# A nanobody against the integron gene cassette protein, substitution by substitution

Target, the bacterial integron gene cassette protein: MAEGSDREISVDDSISVEPLDADKVQRIQTFLGLAGLQGAPSLSDAGIFYVRPHDGISLGSSRVESALQHLKTQYHQLRFELLSE

Starting nanobody, numbered sequentially from its first residue: QVQLQESGGGLVQAGGSLRLSCAVSGITLVPDYMYWYRQAPGKQRELVAIIDKRNRTDYADSAKGRFTISRDNTKNTVYLQMDNLKPEDTAVYYCNAFYWTPGYWGQGTQVTVSS

Folding the sequences together gives this model.
Amino acid sequence: MAEGSDREISVDDSISVEPLDADKVQRIQTFLGLAGLQGAPSLSDAGIFYVRPHDGISLGSSRVESALQHLKTQYHQLRFELLSE
Amino acid sequence: QVQLQESGGGLVQAGGSLRLSCAVSGITLVPDYMYWYRQAPGKQRELVAIIDKRNRTDYADSAKGRFTISRDNTKNTVYLQMDNLKPEDTAVYYCNAFYWTPGYWGQGTQVTVSS
């Protein structure tokens, strides 16, 4: 993300969200599955990745919170939006 | 064993249409998400269309207005209707299913659009 720029914006493309390739999407989805979650990227709103629990998983559990925090740290250009359905 | 098999690709003139199919076997559970990806020579595989269990859809900008993803749960099959095809749509198209474990992929079907 940060590519150094300071001409200010410079940080140009680099400021935009990096395109998600299939391997990255699958790595995120695999990690989500280990925590009882599922998800998909938004194709309409770049940079958003929607996350939903599988049946029976509590959204407030420490496992879910830890998983989301890990993803935010690992993929800081993405915004993970938790959906309660 | 879960298997995905794509079909329906081929050679078509620009402006033409193709309908791709992805049949899922080995499991009766409807996946939470089904996807179509494509990979053109020398490029990364890119996501083209998504459909979820409630038939909500999302499309990459390059596909909007021309491609339609749909599903037939009675056949456990997902489709990609591609209209007004352009040479830049030439790629191998892959379907992918997600159930909560590593996703399942098919072998792909080639689409070639001549000008």
């Amino acid at each position: 993300m940060a590519e150094g720029s300071d001409r200010e914006i410079s940080v140009d493309d680099s400021i935009s969200v990096e395109p998600l390739d299939a391997d990255k999407v699958q790595r995120i989805q695999t990690f989500l599955g280990l925590a009882g979650l599922q998800g998909a990227p938004s194709l309409s709103d770049a940079g958003i990745f929607y996350v939903r629990p599988h049946d029976g998983i509590s959204l407030g559990s420490s496992r879910v919170e830890s998983a989301l925090q890990h993803l935010k740290t690992q993929y800081h250009q993405l915004r993970f939006e938790l959906l309660s359905e | 064993q879960v298997q995905l098999q794509e079909s329906g690709g081929g050679l078509v003139q620009a402006g033409g249409s193709l309908r791709l199919s992805c049949a899922v076997s080995g499991i009766t559970l409807v996946p939470d998400y089904m996807y179509w990806y494509r990979q053109a020579p020398g490029k990364q595989r890119e996501l083209v269309a998504i459909i979820d269990k409630r038939n909500r859809t999302d499309y990459a900008d390059s596909a909007k207005g021309r491609f339609t993803i749909s599903r037939d749960n009675t056949k456990n099959t997902v489709y990609l209707q591609m209209d007004n095809l352009k040479p830049e749509d030439t790629a191998v198209y892959y379907c992918n299913a997600f159930y909560w474990t590593p996703g399942y992929w098919g072998q792909g079907t080639q689409v070639t659009v001549s000008s």

Every structure and every effect described here is a model-based prediction, and none has been tested experimentally.

## Asp32 to Glu with Tyr33 to Val

The Asp32 to Glu, Tyr33 to Val form of the binder is predicted to grip the target less tightly than the starting design, which remains the baseline. Both residues sit in CDR1. In the baseline, Asp32 packs against the target's Gln38, while Tyr33 lies over the target's Gly39 and Ala40 and hydrogen-bonds to its Arg52. The mutant has no reliably modelled pose, so its new contacts can't be read. Val has neither an aromatic ring nor a hydroxyl, which may account for part of the loss, but the two substitutions were made together and can't be separated.

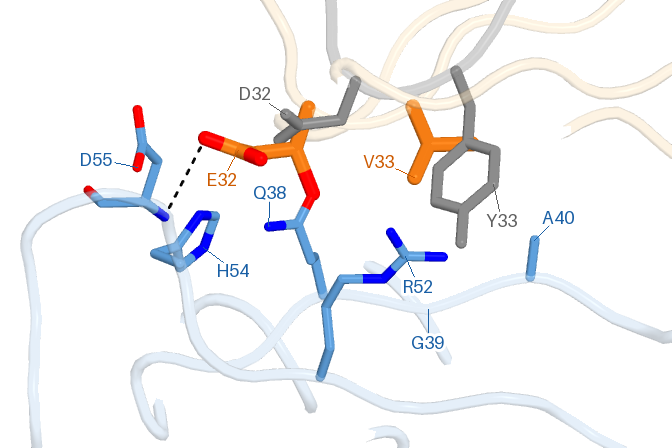
Asp32 to Glu and Tyr33 to Val near target residues Gln38, Gly39, Ala40, Arg52, His54 and Asp55, with the old side chains in gray, the new ones in orange and the target in blue. These views use one predicted model apiece and draw its polar contacts as dashes; the description keeps to bonds found in a majority of the models.

## Ile50 to Val

Ile50 to Val probably impairs binding, so the baseline stays as it was. Ile50, in CDR2, packs against the target's Leu43, one greasy side chain against another. Val is also hydrophobic but slightly smaller, and the likely cost is some of that contact. The model doesn't settle on a trustworthy placement for this mutant, so the lost contact is inferred rather than seen.

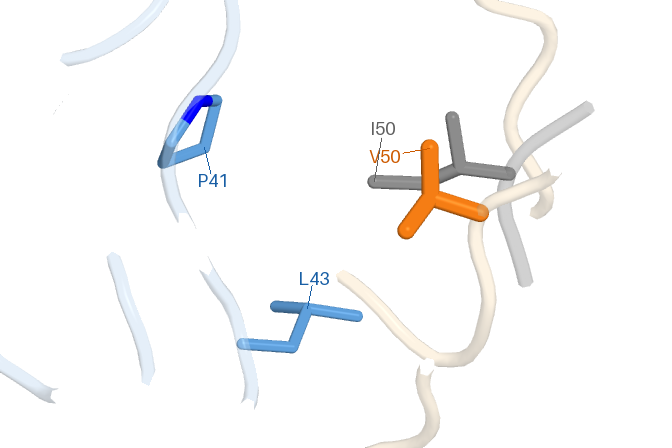
Ile50 to Val beside target residues Pro41 and Leu43.

## Tyr59 to Phe with Gly103 to Pro

The Tyr59 to Phe, Gly103 to Pro variant's predicted affinity stays about level with the baseline, and neither substitution is carried forward. Tyr59 in CDR2 only grazes the target's Leu43, and Phe59 does the same. Gly103 in CDR3 has a marginal contact with the target's Gln26, which Pro103 gives up. The binder's Trp105 also stops packing on the target's Ala22. With so little contact at either position to begin with, a small effect is unsurprising.

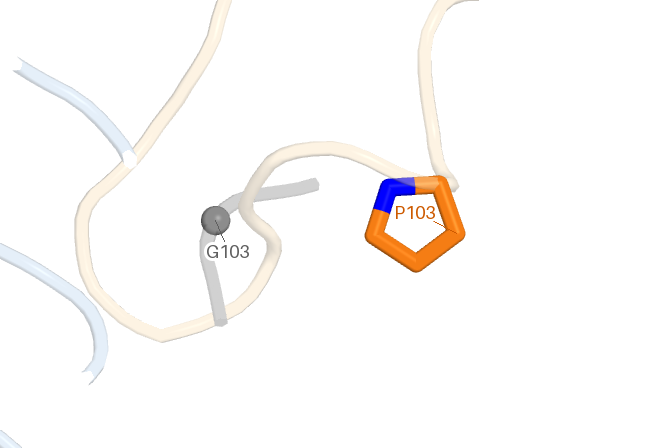
Gly103 to Pro, with the old binder laid onto the new pose; no target residue is close enough to be drawn.

## Asp58 to Ala with Tyr59 to Asn and Phe98 to Met

Variant Asp58 to Ala, Tyr59 to Asn, Phe98 to Met behaves in the predictions as a badly compromised binder, and the baseline is kept. Asp58, in CDR2, uses its side chain to hydrogen-bond to the backbone of the target's Leu43 and Ser44 and to the Ser44 side chain. Phe98, in CDR3, packs on the target's Gln29 and Gln38. Ala can't make a side-chain hydrogen bond, a plausible source of much of the damage. Still, three positions changed at once, and no dependable pose shows how the loss is shared.

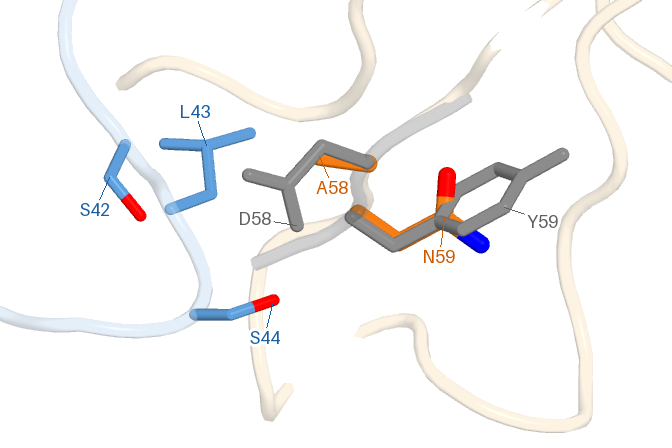
Asp58 to Ala and Tyr59 to Asn near target residues Ser42, Leu43 and Ser44, with the variant laid onto the earlier design's pose.

## Asp58 to Trp with Tyr59 to Val and Phe98 to Ser

For the Asp58 to Trp, Tyr59 to Val, Phe98 to Ser variant, predicted affinity for the target falls relative to the baseline, which again stands. The same three positions are involved. Trp58 replaces a small, charged side chain with a large, mostly hydrophobic one where the baseline has hydrogen bonds to Leu43 and Ser44 of the target. Ser98 gives up the aromatic surface that lay on Gln29 and Gln38. Either could hurt, but the pose is too uncertain to say which does.

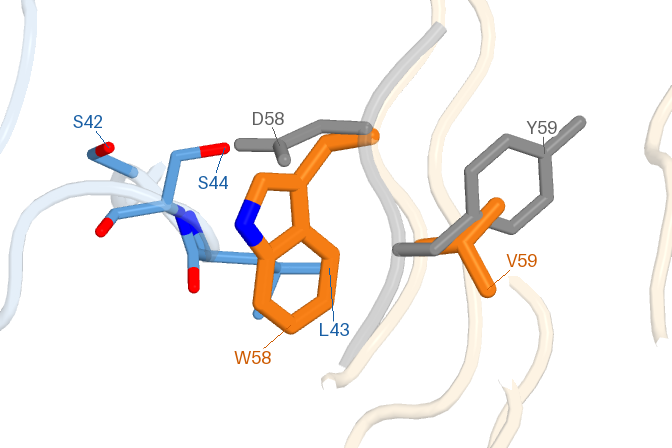
Asp58 to Trp and Tyr59 to Val near target residues Ser42, Leu43 and Ser44, with the variant laid onto the earlier design's pose.

## Ile50 to Leu with Asp58 to Val and Gly103 to Asn

After Ile50 to Leu, Asp58 to Val and Gly103 to Asn, the binder is predicted to hold on to the target much more loosely than the baseline does, and none of the three is kept. Leu50 is about as large and greasy as Ile, and Gly103 has only a faint contact with the target's Gln26. Val58, by contrast, has no polar group to replace Asp58's hydrogen bonds to Leu43 and Ser44. That makes position 58 the likeliest culprit, though the grouping prevents proof and the modelled pose is unreliable.

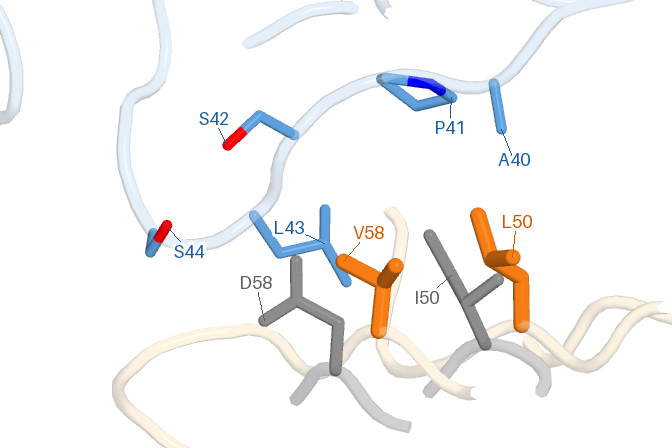
Ile50 to Leu and Asp58 to Val near target residues Ala40, Pro41, Ser42, Leu43 and Ser44.

## Ile50 to Trp with Trp100 to Arg

The Ile50 to Trp, Trp100 to Arg form of the binder is predicted to grip the target more tightly, and both substitutions enter the baseline. Where Ile50 packed only on the target's Leu43, Trp50 covers Ala40 as well and hydrogen-bonds through its side chain to the backbone of Pro41. In CDR3, Arg100 still packs on the target's His54, as Trp100 did. The visible gain is therefore at position 50, probably from a larger side chain that can also hydrogen-bond, although a contribution from Arg100 can't be excluded.

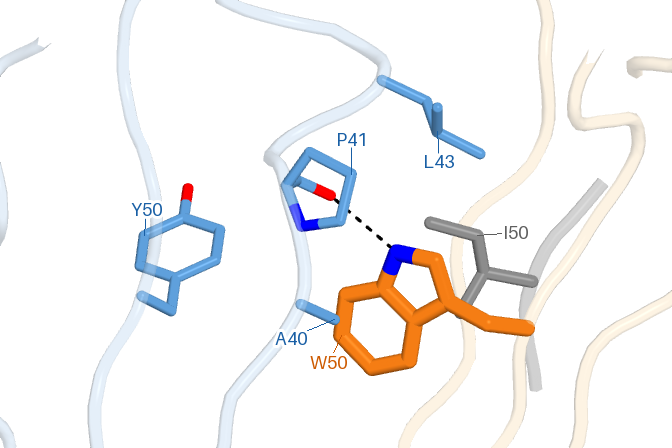
Ile50 to Trp among target residues Ala40, Pro41, Leu43 and Tyr50.

## Val30 to Leu with Pro31 to Met and Tyr59 to Leu

Val30 to Leu, Pro31 to Met and Tyr59 to Leu together probably improve binding, and all three join the baseline. Their own contacts don't explain why. Positions 30 and 31 in CDR1 have no steady contact with the target before or after, and Leu59 grazes the target's Leu43 just as Tyr59 did. The changes appear in their neighbors: Asp32 trades a hydrogen bond to the target's His54 for a salt bridge with its Arg52, Tyr33 now packs on Arg52, and framework Arg45 forms a salt bridge with the target's Asp23.

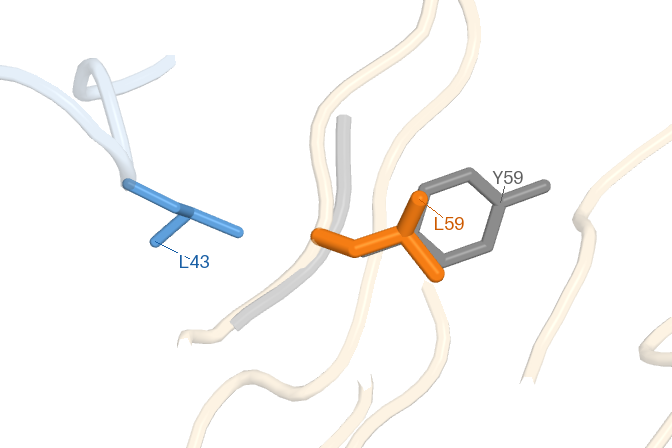
Tyr59 to Leu beside target residue Leu43.

## Asp32 to Glu with Trp50 to His

The Asp32 to Glu, Trp50 to His variant's affinity probably sinks below the baseline, which is unchanged. Asp32 had been packing on the target's Gln38, hydrogen-bonding to it through its own backbone, and forming a salt bridge with Arg52. Glu32 keeps the charge but only skims these residues. His50 retains the packing on Ala40 and Leu43 and the hydrogen bond to the Pro41 backbone, but loses contact with the target's Tyr50, perhaps because it is smaller than Trp. The binder's Tyr37 and Asn96 also lose hydrogen bonds to the target's Gln26. The two substitutions can't be ranked.

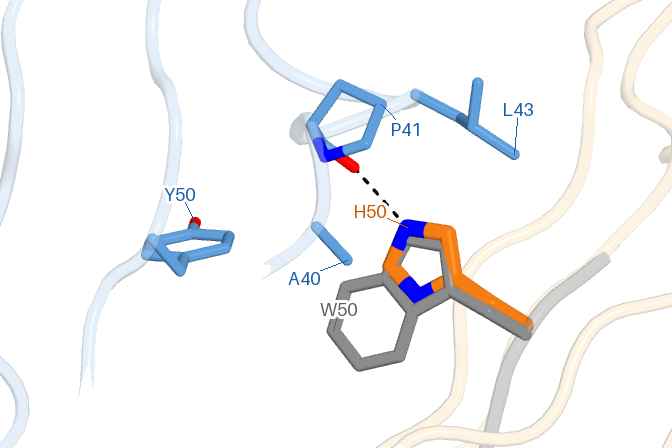
Trp50 to His among target residues Ala40, Pro41, Leu43 and Tyr50.

## Asp58 to Leu

Variant Asp58 to Leu behaves in the predictions as a severely compromised binder, and the baseline holds. This mutant tests position 58 alone. Asp58 hydrogen-bonds to the Leu43 backbone and to Ser44 of the target, while also packing on Leu43. Leu could offer hydrophobic contact but no hydrogen bond, so the polar role of Asp58 is probably what matters. No confident pose is available to show what Leu58 does instead.

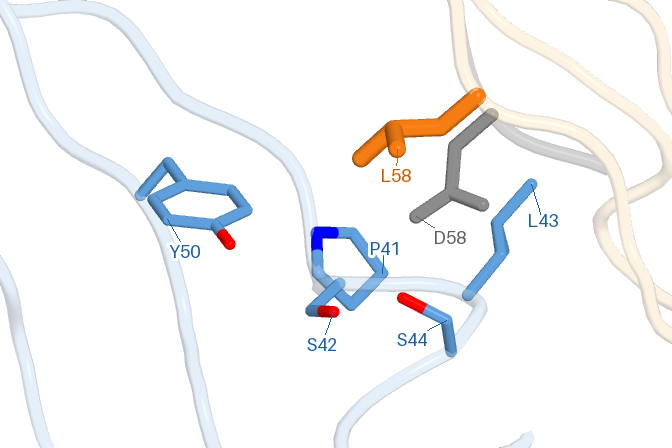
Asp58 to Leu near target residues Pro41, Ser42, Leu43, Ser44 and Tyr50.

## Trp50 to Phe

For the Trp50 to Phe variant, predicted affinity for the target falls far below the baseline, so Trp50 stays. Trp50 packs on the target's Ala40, Leu43 and Tyr50 and hydrogen-bonds to the Pro41 backbone. Phe is aromatic too, but it is smaller and its side chain can't hydrogen-bond, which probably explains the loss. The mutant's pose is too uncertain to confirm this.

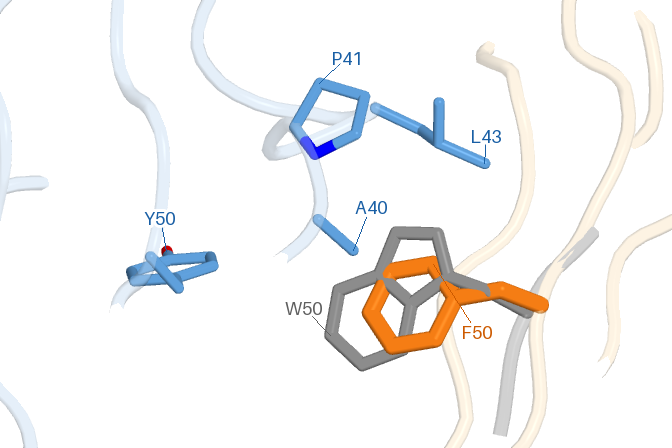
Trp50 to Phe among target residues Ala40, Pro41, Leu43 and Tyr50.

## Tyr35 to Trp with Phe98 to Pro

After Tyr35 to Trp and Phe98 to Pro, the binder is predicted to hold on to the target more loosely than the baseline does, and neither is adopted. Trp35 in CDR1 packs widely, on the target's Val25, Gln29, Ala40 and Pro41, but loses Tyr35's hydrogen bonds to Gln29 and the Gly39 backbone. Pro98 keeps Gln29 but drops Thr30. Elsewhere, Asp32 loses its packing on Gln38 and its salt bridge with Arg52. The added packing apparently doesn't repay the lost polar contacts, though the blame can't be divided.

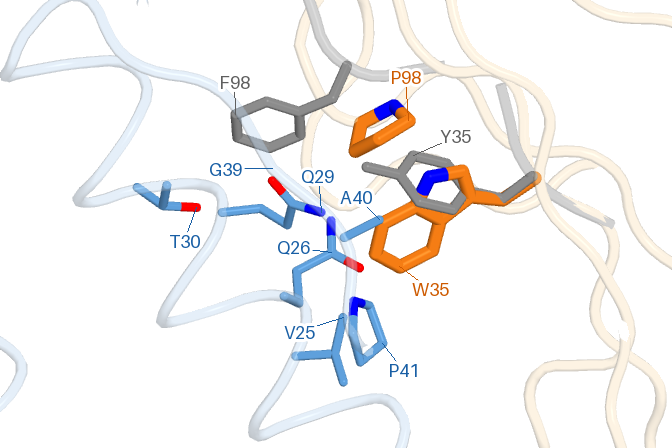
Tyr35 to Trp and Phe98 to Pro near target residues Val25, Gln26, Gln29, Thr30, Gly39, Ala40 and Pro41.

## Asp52 to His

The Asp52 to His form of the binder is predicted to grip the target more tightly, and His52 enters the baseline. Asp52 in CDR2 scarcely meets the target's Arg52, whereas His52 packs on it, probably because its ring offers more surface. Nearby, the binder's Asp32 exchanges its salt bridge with Arg52 for a hydrogen bond to the target's His54, and the binder's Lys53 no longer sits uncomfortably close to the like-charged Arg52.

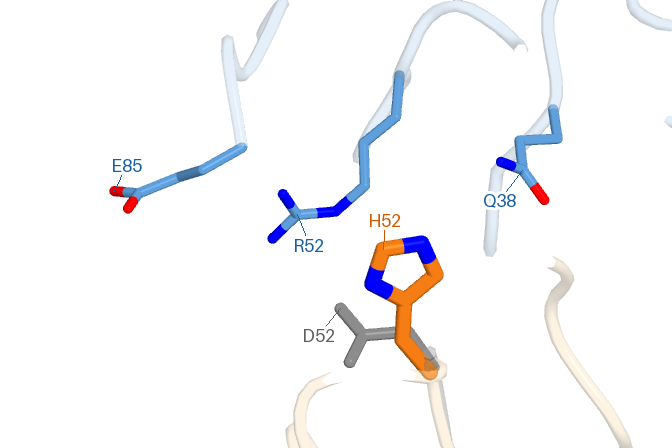
Asp52 to His near target residues Gln38, Arg52 and Glu85.

## Gly103 to Leu

Gly103 to Leu probably impairs binding, so Gly103 remains. The contacts don't explain this. Gly103 has no steady contact in the current baseline, while Leu103 packs on the target's Gln26 and Gln29, and the binder's Phe98 gains packing on Gly33. More contact does not bring a better prediction here.

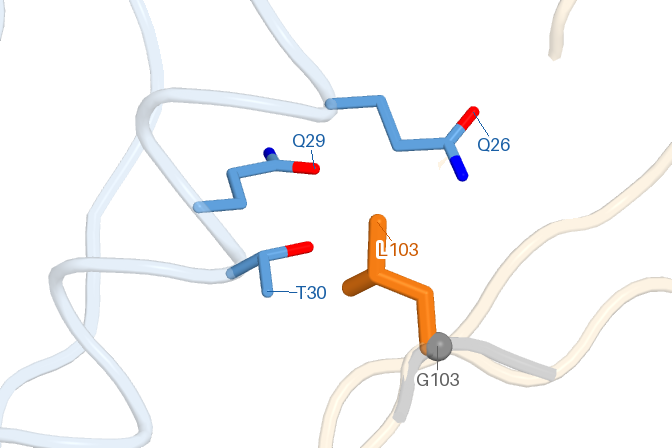
Gly103 to Leu near target residues Gln26, Gln29 and Thr30.

## Tyr33 to Glu

The Tyr33 to Glu variant's affinity probably sinks far below the baseline, which keeps Tyr33. Glu33 does form a salt bridge with the target's Arg52. In exchange, the binder loses Tyr33's packing on Gln38, Gly39, Ala40 and Arg52, along with its hydrogen bonds. Trp50 also loses its contact with the target's Tyr50. One charge pair probably can't replace the broad aromatic surface.

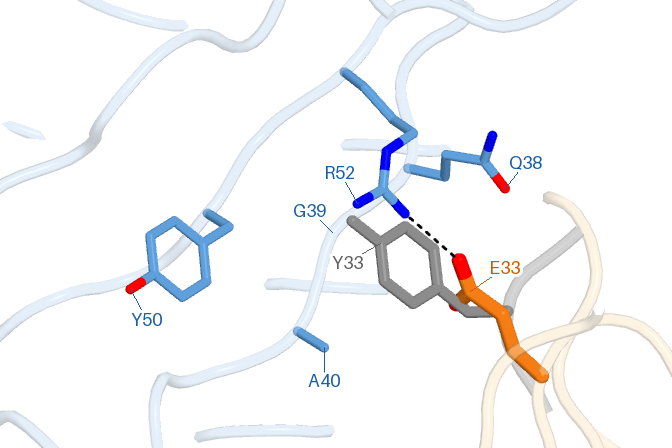
Tyr33 to Glu near target residues Gln38, Gly39, Ala40, Tyr50 and Arg52.

## Tyr33 to Phe with Tyr35 to His

Variant Tyr33 to Phe, Tyr35 to His behaves in the predictions as an improved binder, and both substitutions are carried forward. Phe33 loses the hydrogen bond to the target's Arg52 but still packs on Gln38, Gly39 and Ala40, and adds Leu83. His35 keeps the hydrogen bond to Gln29 while losing the one to the Gly39 backbone. Around them, His52 leaves Arg52 to hydrogen-bond to Gln38 and pack on Leu83, and the binder's Arg54 forms a salt bridge with the target's Asp55. Keeping an aromatic ring at 33 probably helps, but the shares of the two substitutions are unknown.

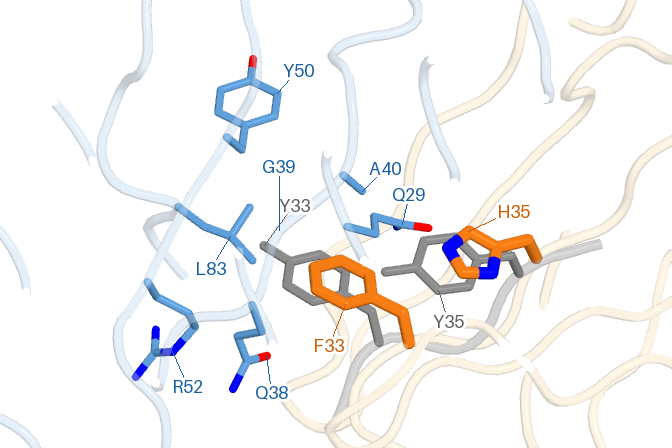
Tyr33 to Phe and Tyr35 to His near target residues Gln29, Gln38, Gly39, Ala40, Tyr50, Arg52 and Leu83.

## Arg100 to Ser

For the Arg100 to Ser variant, predicted affinity for the target falls relative to the baseline, and Arg100 is retained. Arg100 packs on the target's His54 and hydrogen-bonds to it; Ser100 has no steady contact, probably because it is too short. Other CDR3 contacts shift too: Asn96 loses its hydrogen bond to the target's Gln26, and Pro102 its packing there.

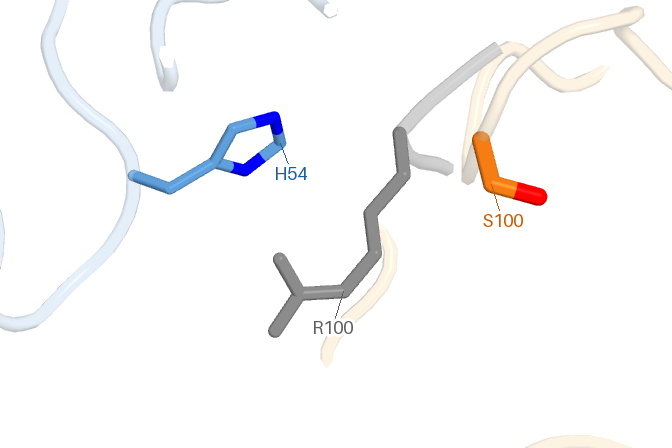
Arg100 to Ser beside target residue His54.

## Trp50 to Ile with His52 to Asp and Pro102 to Thr

After Trp50 to Ile, His52 to Asp and Pro102 to Thr, the binder is predicted to hold on to the target far more loosely than the baseline does, and all three are dropped. Ile50 still packs on Ala40, Pro41 and Leu43 but loses Tyr50 and the hydrogen bond to the Pro41 backbone. Asp52 gives up His52's contacts with Gln38 and Leu83, and Thr102 loses Pro102's packing on Gln26, Gln29 and Thr30. Contact shrinks at all three sites, so the loss can't be pinned on one.

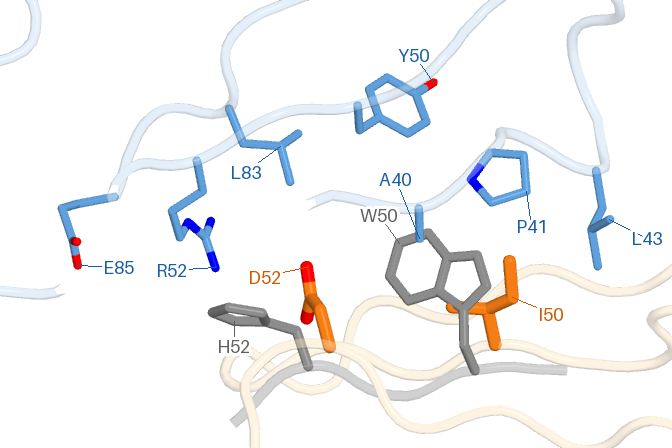
Trp50 to Ile and His52 to Asp near target residues Ala40, Pro41, Leu43, Tyr50, Arg52, Leu83 and Glu85.

## The overall best design

The best design is the Tyr33 to Phe, Tyr35 to His mutant, which also carries Val30 to Leu, Pro31 to Met, Ile50 to Trp, Asp52 to His, Tyr59 to Leu and Trp100 to Arg. Its predicted affinity is far above that of the starting nanobody.

Final nanobody: QVQLQESGGGLVQAGGSLRLSCAVSGITLLMDFMHWYRQAPGKQRELVAWIHKRNRTDLADSAKGRFTISRDNTKNTVYLQMDNLKPEDTAVYYCNAFYRTPGYWGQGTQVTVSS

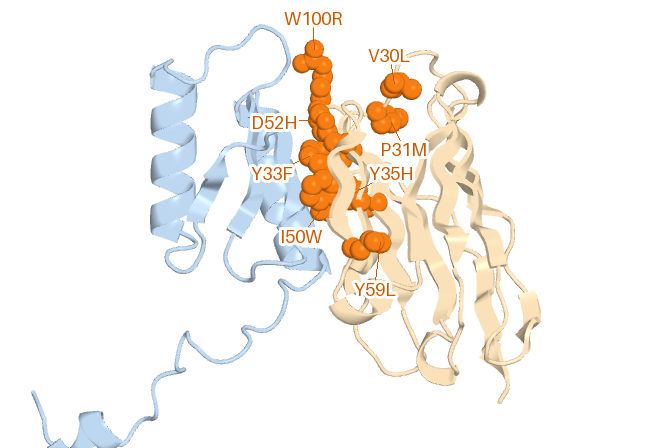
The whole final complex, with the target in pale blue, the binder in pale orange and the side chains that differ from the start as orange spheres.

## What this target wants from a binder

The predictions favor a CDR2 anchored by Trp50 and Asp58. Position 50 wants a large aromatic side chain that can also hydrogen-bond, to cover the target's Ala40, Leu43 and Tyr50 and reach the Pro41 backbone; Phe alone falls well short. Position 58 wants Asp, for its hydrogen bonds around Leu43 and Ser44. Leu fails there on its own, and Ala, Trp and Val all appear in losing combinations.

In CDR1, position 33 favors an aromatic side chain over Gly39 and Ala40, and Glu is a poor substitute despite its salt bridge. His35 and Asp32 look suitable, but the evidence comes only from combined substitutions. At position 52, His is favored over Asp. In CDR3, Arg100 suits the target's His54 better than Ser does, and Phe98 is best left alone, since each replacement came in a losing group. Gly103 should not become Leu.

The broader lesson is to match both shape and polarity. Avoid trimming the large side chains at 33, 50 and 100, avoid removing the acid at 58, and don't assume that extra contact means tighter predicted binding.